# Designing a minibinder for a 4'-phosphopantetheinyl transferase domain

The target is a 4'-phosphopantetheinyl transferase domain-containing protein from the Parcubacteria group.

Target sequence: MVGIDIIKIDRFRGFRREEYGFWRNVFTHDEWGGAFASAFPARRLAGVFACKEAVMKAVGSSYLGRFDKISVNSDTSGKPFVRLSDDDVEVSVSISHEKEYAVAFAIKIN

Starting minibinder: SYYNKILRIMKKNLNPEQYEFGKRLLKKAAKGDEDAAFELGVFVMSQGFPDRDFEEFARLLEAFVEEVRRRNQ

Structure prediction before any mutation:
Amino acid sequence: MVGIDIIKIDRFRGFRREEYGFWRNVFTHDEWGGAFASAFPARRLAGVFACKEAVMKAVGSSYLGRFDKISVNSDTSGKPFVRLSDDDVEVSVSISHEKEYAVAFAIKIN
Amino acid sequence: SYYNKILRIMKKNLNPEQYEFGKRLLKKAAKGDEDAAFELGVFVMSQGFPDRDFEEFARLLEAFVEEVRRRNQ
């Protein structure tokens, strides 16, 4: 019911804005656009990716490898929240960055 | 070779544009770029290959990365 993931930000330095078409099954258009509008796209992409991995671990089998079933959004205060393809499943998340890593935590509420 | 076996699975399952993208990543991985290998793994996983093909791809990619490590040590 709990998932955690950690990933090196540098793994996302090679992602290029113009290549979204190859990555649309991993990142939503909004996630991609938000990352490349930020000062540090790799850092944002790493956070989103880690968050999706943590959610997959917290929810389990039907979501494993299914990046397309998870979207990472921000509320008006900048706090991350996720939307899942299953309306019945509720997950709370947190994302942090430290040095060269992004870390995400997910807890299945129901 | 692992390289050619990986190309064969990708060609079977990807359209030409996706195949060339995956091949570019594999070429970088062949030169020791393990971040490119990571990208290729995520890219292929996101494409929804049949389970048998993805399992074989993952096995071959892992073996290929290890082979390249041995060559470049």

All structures and changes in binding described here are computed predictions, not measurements.

Step 1. F43→M is predicted to diminish binding sharply. In the starting design, F43 on the binder's third helix lies against the target's F22 and W23, whereas the methionine variant has no reliable docking position. Methionine is also hydrophobic, but its flexible chain is probably a poor substitute for a flat ring beside two aromatic residues.

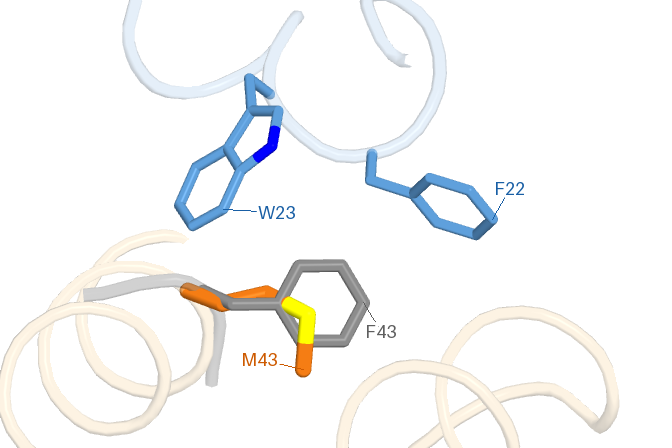
F43→M near the target's F22 and W23, with the old side chain in gray, the new one in orange and target residues in blue. In every panel, a dashed line is a polar contact in that particular model; the text counts only contacts that most of the models share.

Step 2. R24→I underperforms in silico. The arginine, on the binder's second helix, forms a salt bridge with E19 in a target loop. Isoleucine is shorter and uncharged and keeps no consistent contact with the target, so the likely cost is a charge pair lost with nothing gained in return.

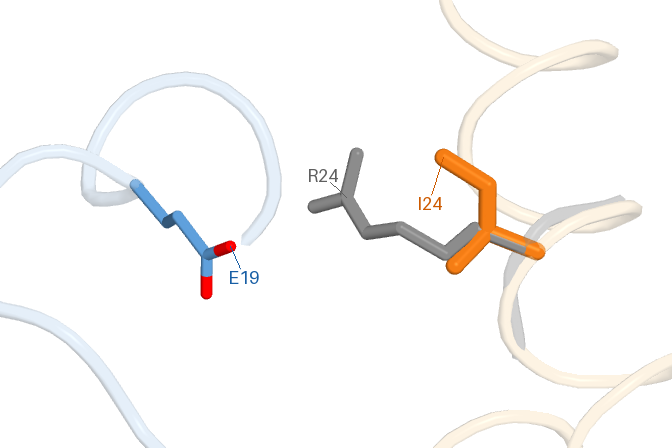
R24→I and the target's E19.

Step 3. With F38→L, predicted binding is greatly reduced. From the third helix, F38 reaches the target's I7, R11, F12 and F49, a largely hydrophobic cluster drawn from both strand and helix. The leucine variant cannot be placed with confidence, perhaps because the smaller side chain cannot span this cluster.

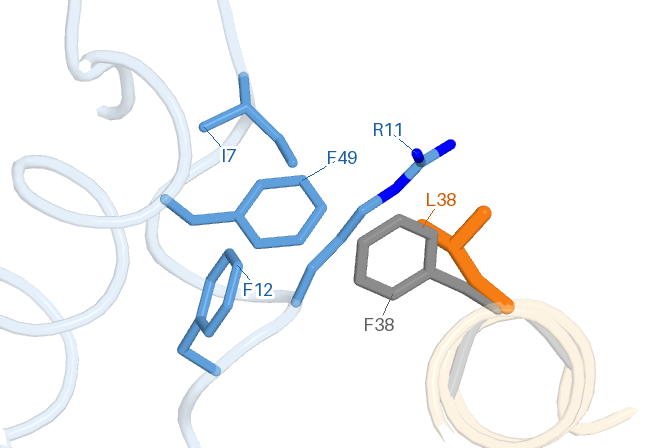
F38→L, overlaid on the earlier pose, with the target's I7, R11, F12 and F49.

Step 4. E17→D leaves predicted binding essentially unchanged. Glutamate at this second-helix position rests against the target's F22, while aspartate, one carbon shorter, only grazes it. That contact seems to contribute little, and the starting design remains the running best.

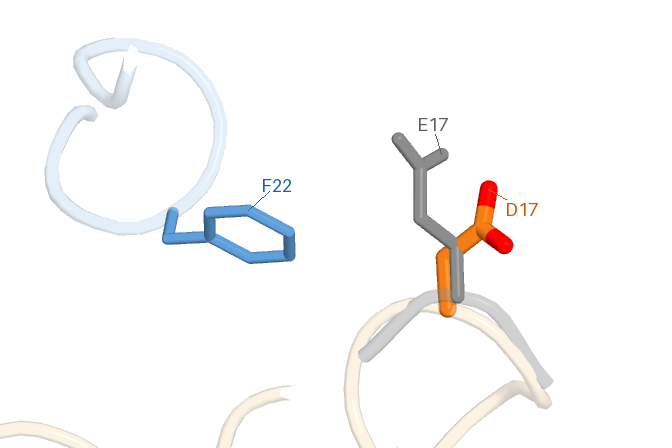
E17→D beside the target's F22.

Step 5. F21→S is predicted to destabilize the complex severely. The binder's F21 meets the target's F22 and W23 from the second helix, so it shares its partners with the binder's F43. Small, polar serine offers almost none of the ring's nonpolar surface, which may explain why no dependable binding mode emerges.

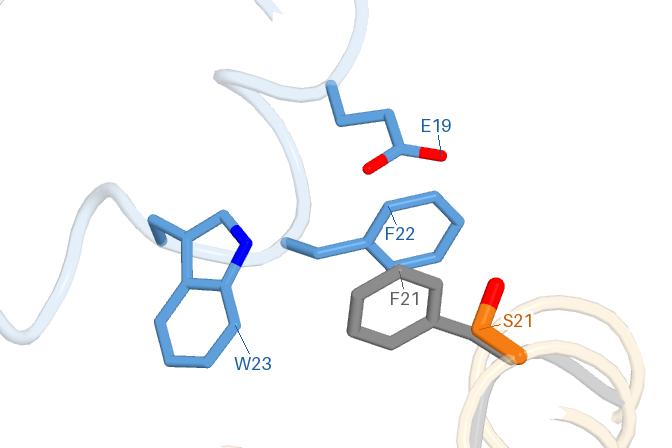
F21→S, superimposed on the earlier pose, with the target's E19, F22 and W23.

Step 6. M45→A performs about as well in silico as the running best. Methionine on the third helix lies against the target's F67; alanine gives up that contact and just brushes the target's G65. Since most of the side chain can go at no clear cost, this hydrophobic contact appears dispensable. The swap is not kept.

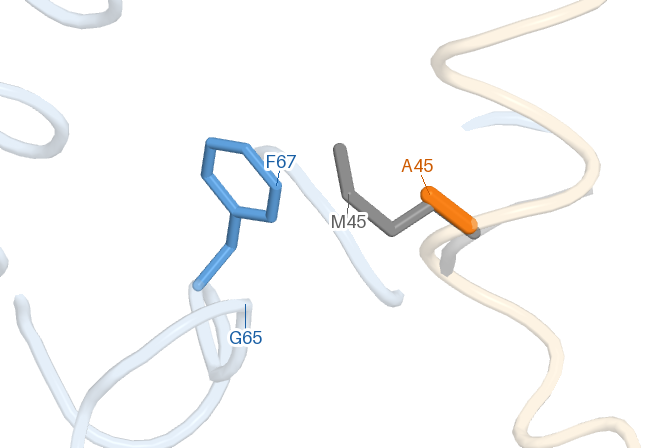
M45→A near the target's G65 and F67.

Step 7. Q18→H is predicted to boost binding. Glutamine on the second helix makes only glancing contact with the target's F22, whereas histidine settles against it, plausibly because its flat ring suits an aromatic neighbor. Meanwhile, the salt bridge between the binder's R24 and the target's E19 disappears, so a design can improve without that pair. The H18 variant becomes the running best.

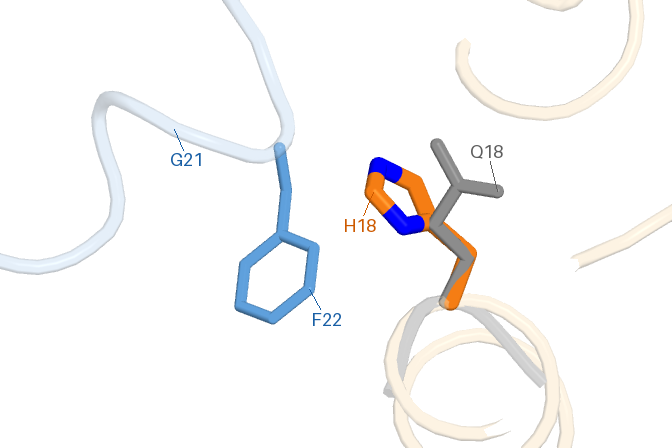
Q18→H beside the target's G21 and F22.

Step 8. F21→Y underperforms the new running best by a wide margin in silico. Tyrosine preserves the ring that lay against the target's F22 and W23, yet the variant has no trustworthy docked arrangement. The added hydroxyl may lack either room or a hydrogen-bonding partner there.

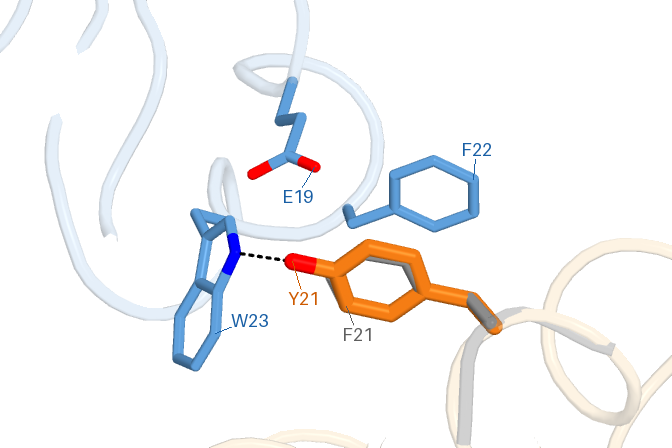
F21→Y with the target's E19, F22 and W23.

Step 9. For F43→Y, predicted binding is much reduced. Tyrosine still rests on the target's F22 and W23, just as phenylalanine does, so the contacts do not explain the drop. A cost for burying the hydroxyl is one possibility. Together with step 1, this suggests that neither hydrophobicity nor aromaticity alone is enough at the binder's position 43.

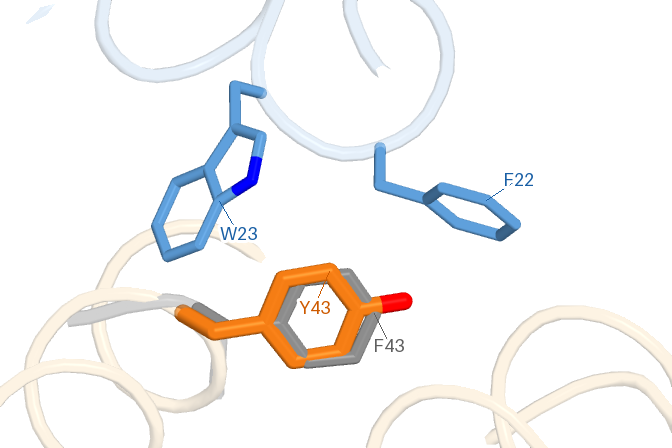
F43→Y with the target's F22 and W23.

Step 10. F38→M is predicted to destabilize the complex markedly. The phenylalanine's contacts with the target's I7, R11, F12 and F49 give way to an uncertain placement of the binder. Methionine reaches farther than leucine but also fares badly, which suggests that the breadth and rigidity of the ring matter.

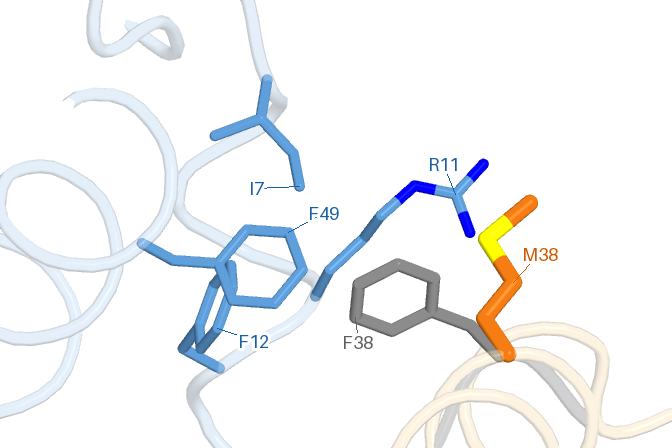
F38→M, placed on the earlier pose, with the target's I7, R11, F12 and F49.

Step 11. F21→V is predicted to diminish binding greatly, and no convincing pose is found. Valine is nonpolar, unlike the serine of step 5, but it is short and branches close to the backbone, which is also less favorable in a helix. It probably cannot cover the target's F22 and W23 as phenylalanine does.

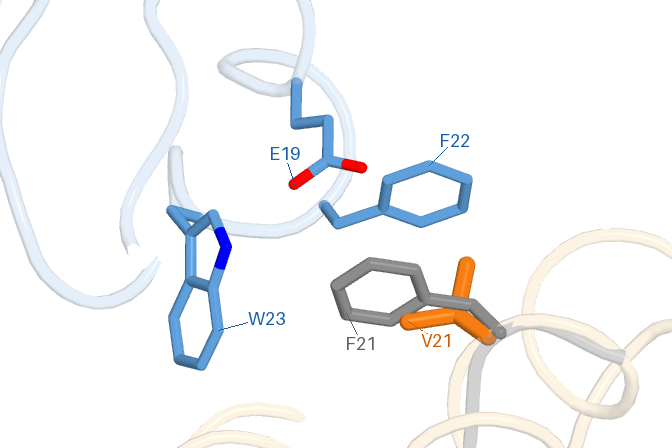
F21→V, overlaid on the earlier pose, with the target's E19, F22 and W23.

Step 12. With H18→Y, predicted binding is about unchanged. Tyrosine keeps the contact with the target's F22 and adds a hydrogen bond to the backbone of the target's G21. An extra hydrogen bond need not bring a net gain, since both partners must give up bonds to water to form it. Either ring seems to suit this position, and H18 stays.

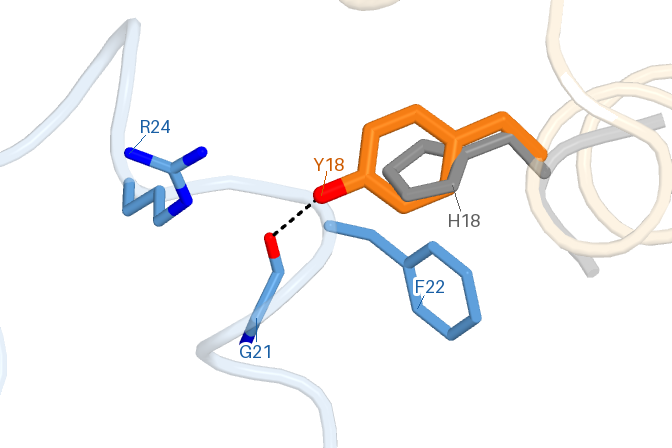
H18→Y with the target's G21, F22 and R24.

Step 13. S46→L heavily underperforms in silico. Serine on the third helix sits against the target's N25 and makes a backbone hydrogen bond to it; with leucine, the binder's position becomes uncertain. Leucine has the same backbone groups, so a likely explanation is that its bulky, nonpolar side chain prevents this close approach to a polar residue.

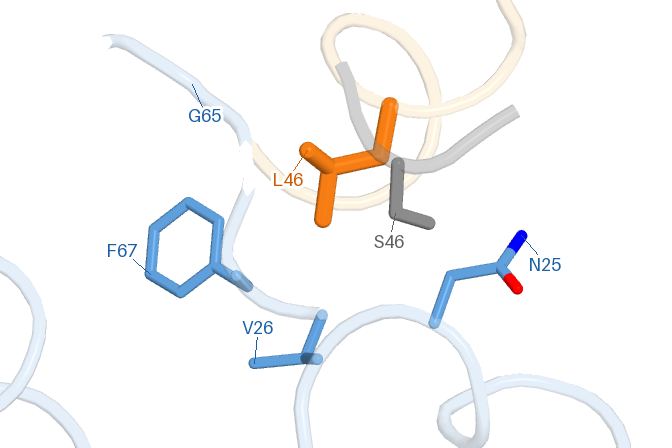
S46→L with the target's N25, V26, G65 and F67.

Step 14. After F38→Y, predicted binding is steeply reduced. The variant has no well-defined pose, although only a hydroxyl separates it from the ring that fits among the target's I7, R11, F12 and F49. With leucine and methionine also disfavored, this site appears selective for both the shape and the nonpolar character of phenylalanine.

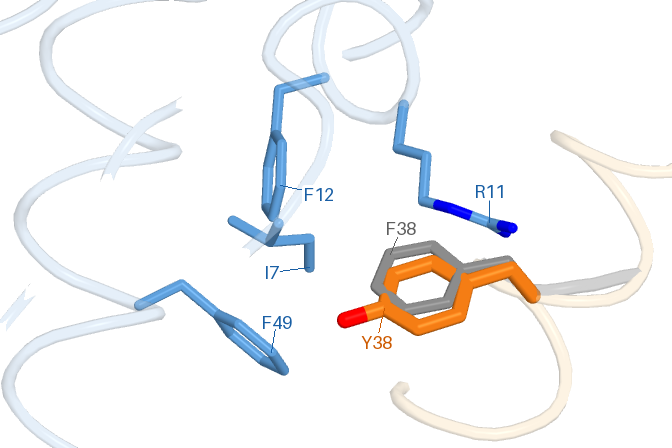
F38→Y, superimposed on the earlier pose, with the target's I7, R11, F12 and F49.

Step 15. F21→S, now made in the H18 background, is predicted to destabilize the complex severely. As in step 5, the binder cannot be docked reliably. The histidine's contact with the target's F22 apparently cannot make up for losing a ring that engages both F22 and W23 on the target.

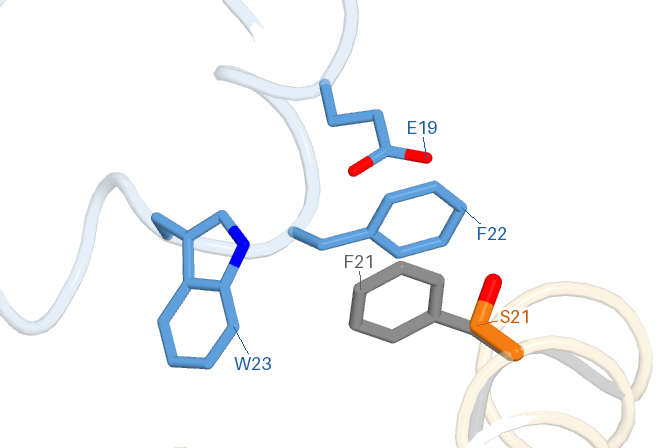
F21→S, placed on the earlier pose, with the target's E19, F22 and W23.

Step 16. F21→N is predicted to diminish binding substantially. Asparagine's amide is planar but small and polar, an unlikely match for the target's F22 and W23, and no credible pose results. Taken with serine, valine and tyrosine, it suggests that the binder needs a large, wholly nonpolar side chain here.

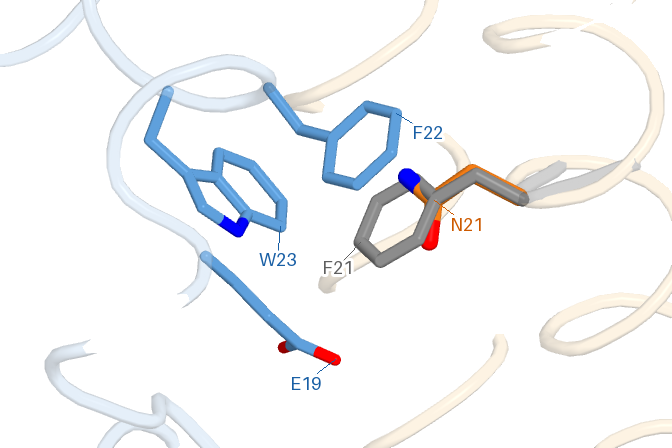
F21→N, overlaid on the earlier pose, with the target's E19, F22 and W23.

Step 17. E17→P makes no appreciable difference to predicted binding. Like aspartate, proline only skims the target's F22, and it also removes the negative charge. Proline often disrupts helices, but this position is near the start of the second helix, where its constrained backbone is probably easier to accommodate. E17 is retained.

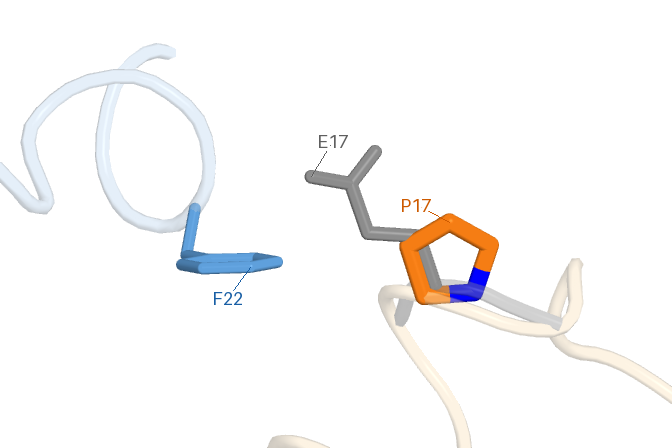
E17→P beside the target's F22.

Step 18. H18→P falls far behind the running best in silico. The histidine ring that lay on the target's F22 is gone, and the pose becomes unreliable. Glutamine supported a complex while hardly touching that residue, so lost contact is unlikely to be the whole reason. One position farther along than in step 17, proline may distort the helix that carries the binder's F21.

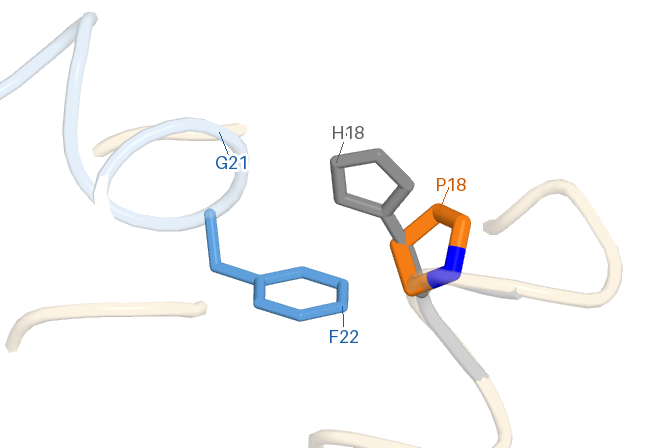
H18→P, superimposed on the earlier pose, with the target's G21 and F22.

Step 19. E39→A is predicted to stabilize the complex. Both glutamate and alanine at this third-helix position contact the target's F15 and W23, and in the variant the binder's F21 also reaches the target's E19. Alanine may help by removing a charge from beside two aromatic rings, and its small size and preference for helices may allow a closer fit. The swap is kept.

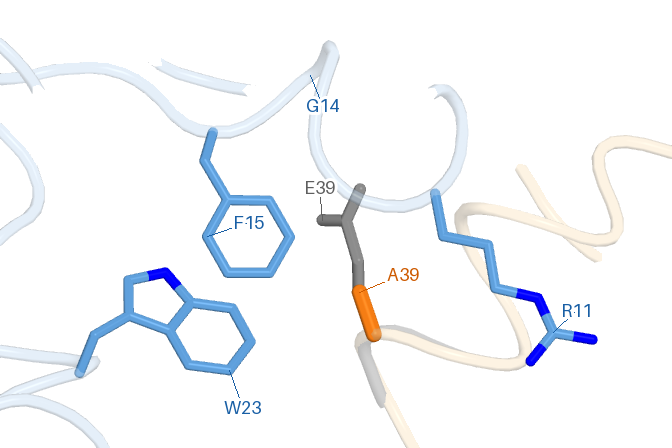
E39→A with the target's R11, G14, F15 and W23.

The best design overall carries Q18→H/E39→A. It outperforms the starting design by a large margin in silico, and its interface is predicted with confidence.

Final minibinder: SYYNKILRIMKKNLNPEHYEFGKRLLKKAAKGDEDAAFALGVFVMSQGFPDRDFEEFARLLEAFVEEVRRRNQ

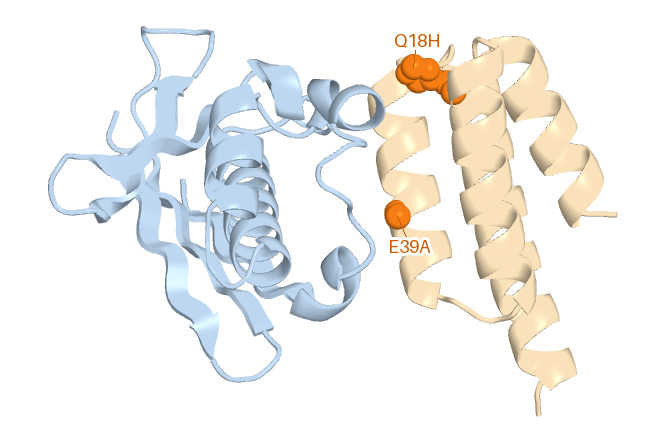
The final complex, with the target in pale blue, the binder in pale orange and the side chains that differ from the start as orange spheres.

The predictions favor a binder that meets this target's aromatic surface with three phenylalanines. The binder's F21 and F43 engage the target's F22 and W23, while its F38 sits among the target's I7, R11, F12 and F49. Every replacement tried at these positions, even tyrosine, carries a large predicted penalty. The binder's V42 contacts the target's W23, V26 and F49, and its D35 contacts the target's R11 in the final model, but neither is tested by a swap.

Around this core, the predictions favor a histidine or tyrosine ring at binder position 18, facing the target's F22, and small, uncharged alanine over glutamate at position 39, facing the target's F15 and W23. They also favor keeping serine at position 46, close to the target's N25. Binder positions 17 and 45 tolerate the swaps tried, and arginine is preferred to isoleucine at position 24, although its salt bridge is absent from the final model. The changes to avoid, on these predictions, are shrinking the core phenylalanines or adding polar groups to them, putting proline at position 18, and placing a bulky residue such as leucine at position 46.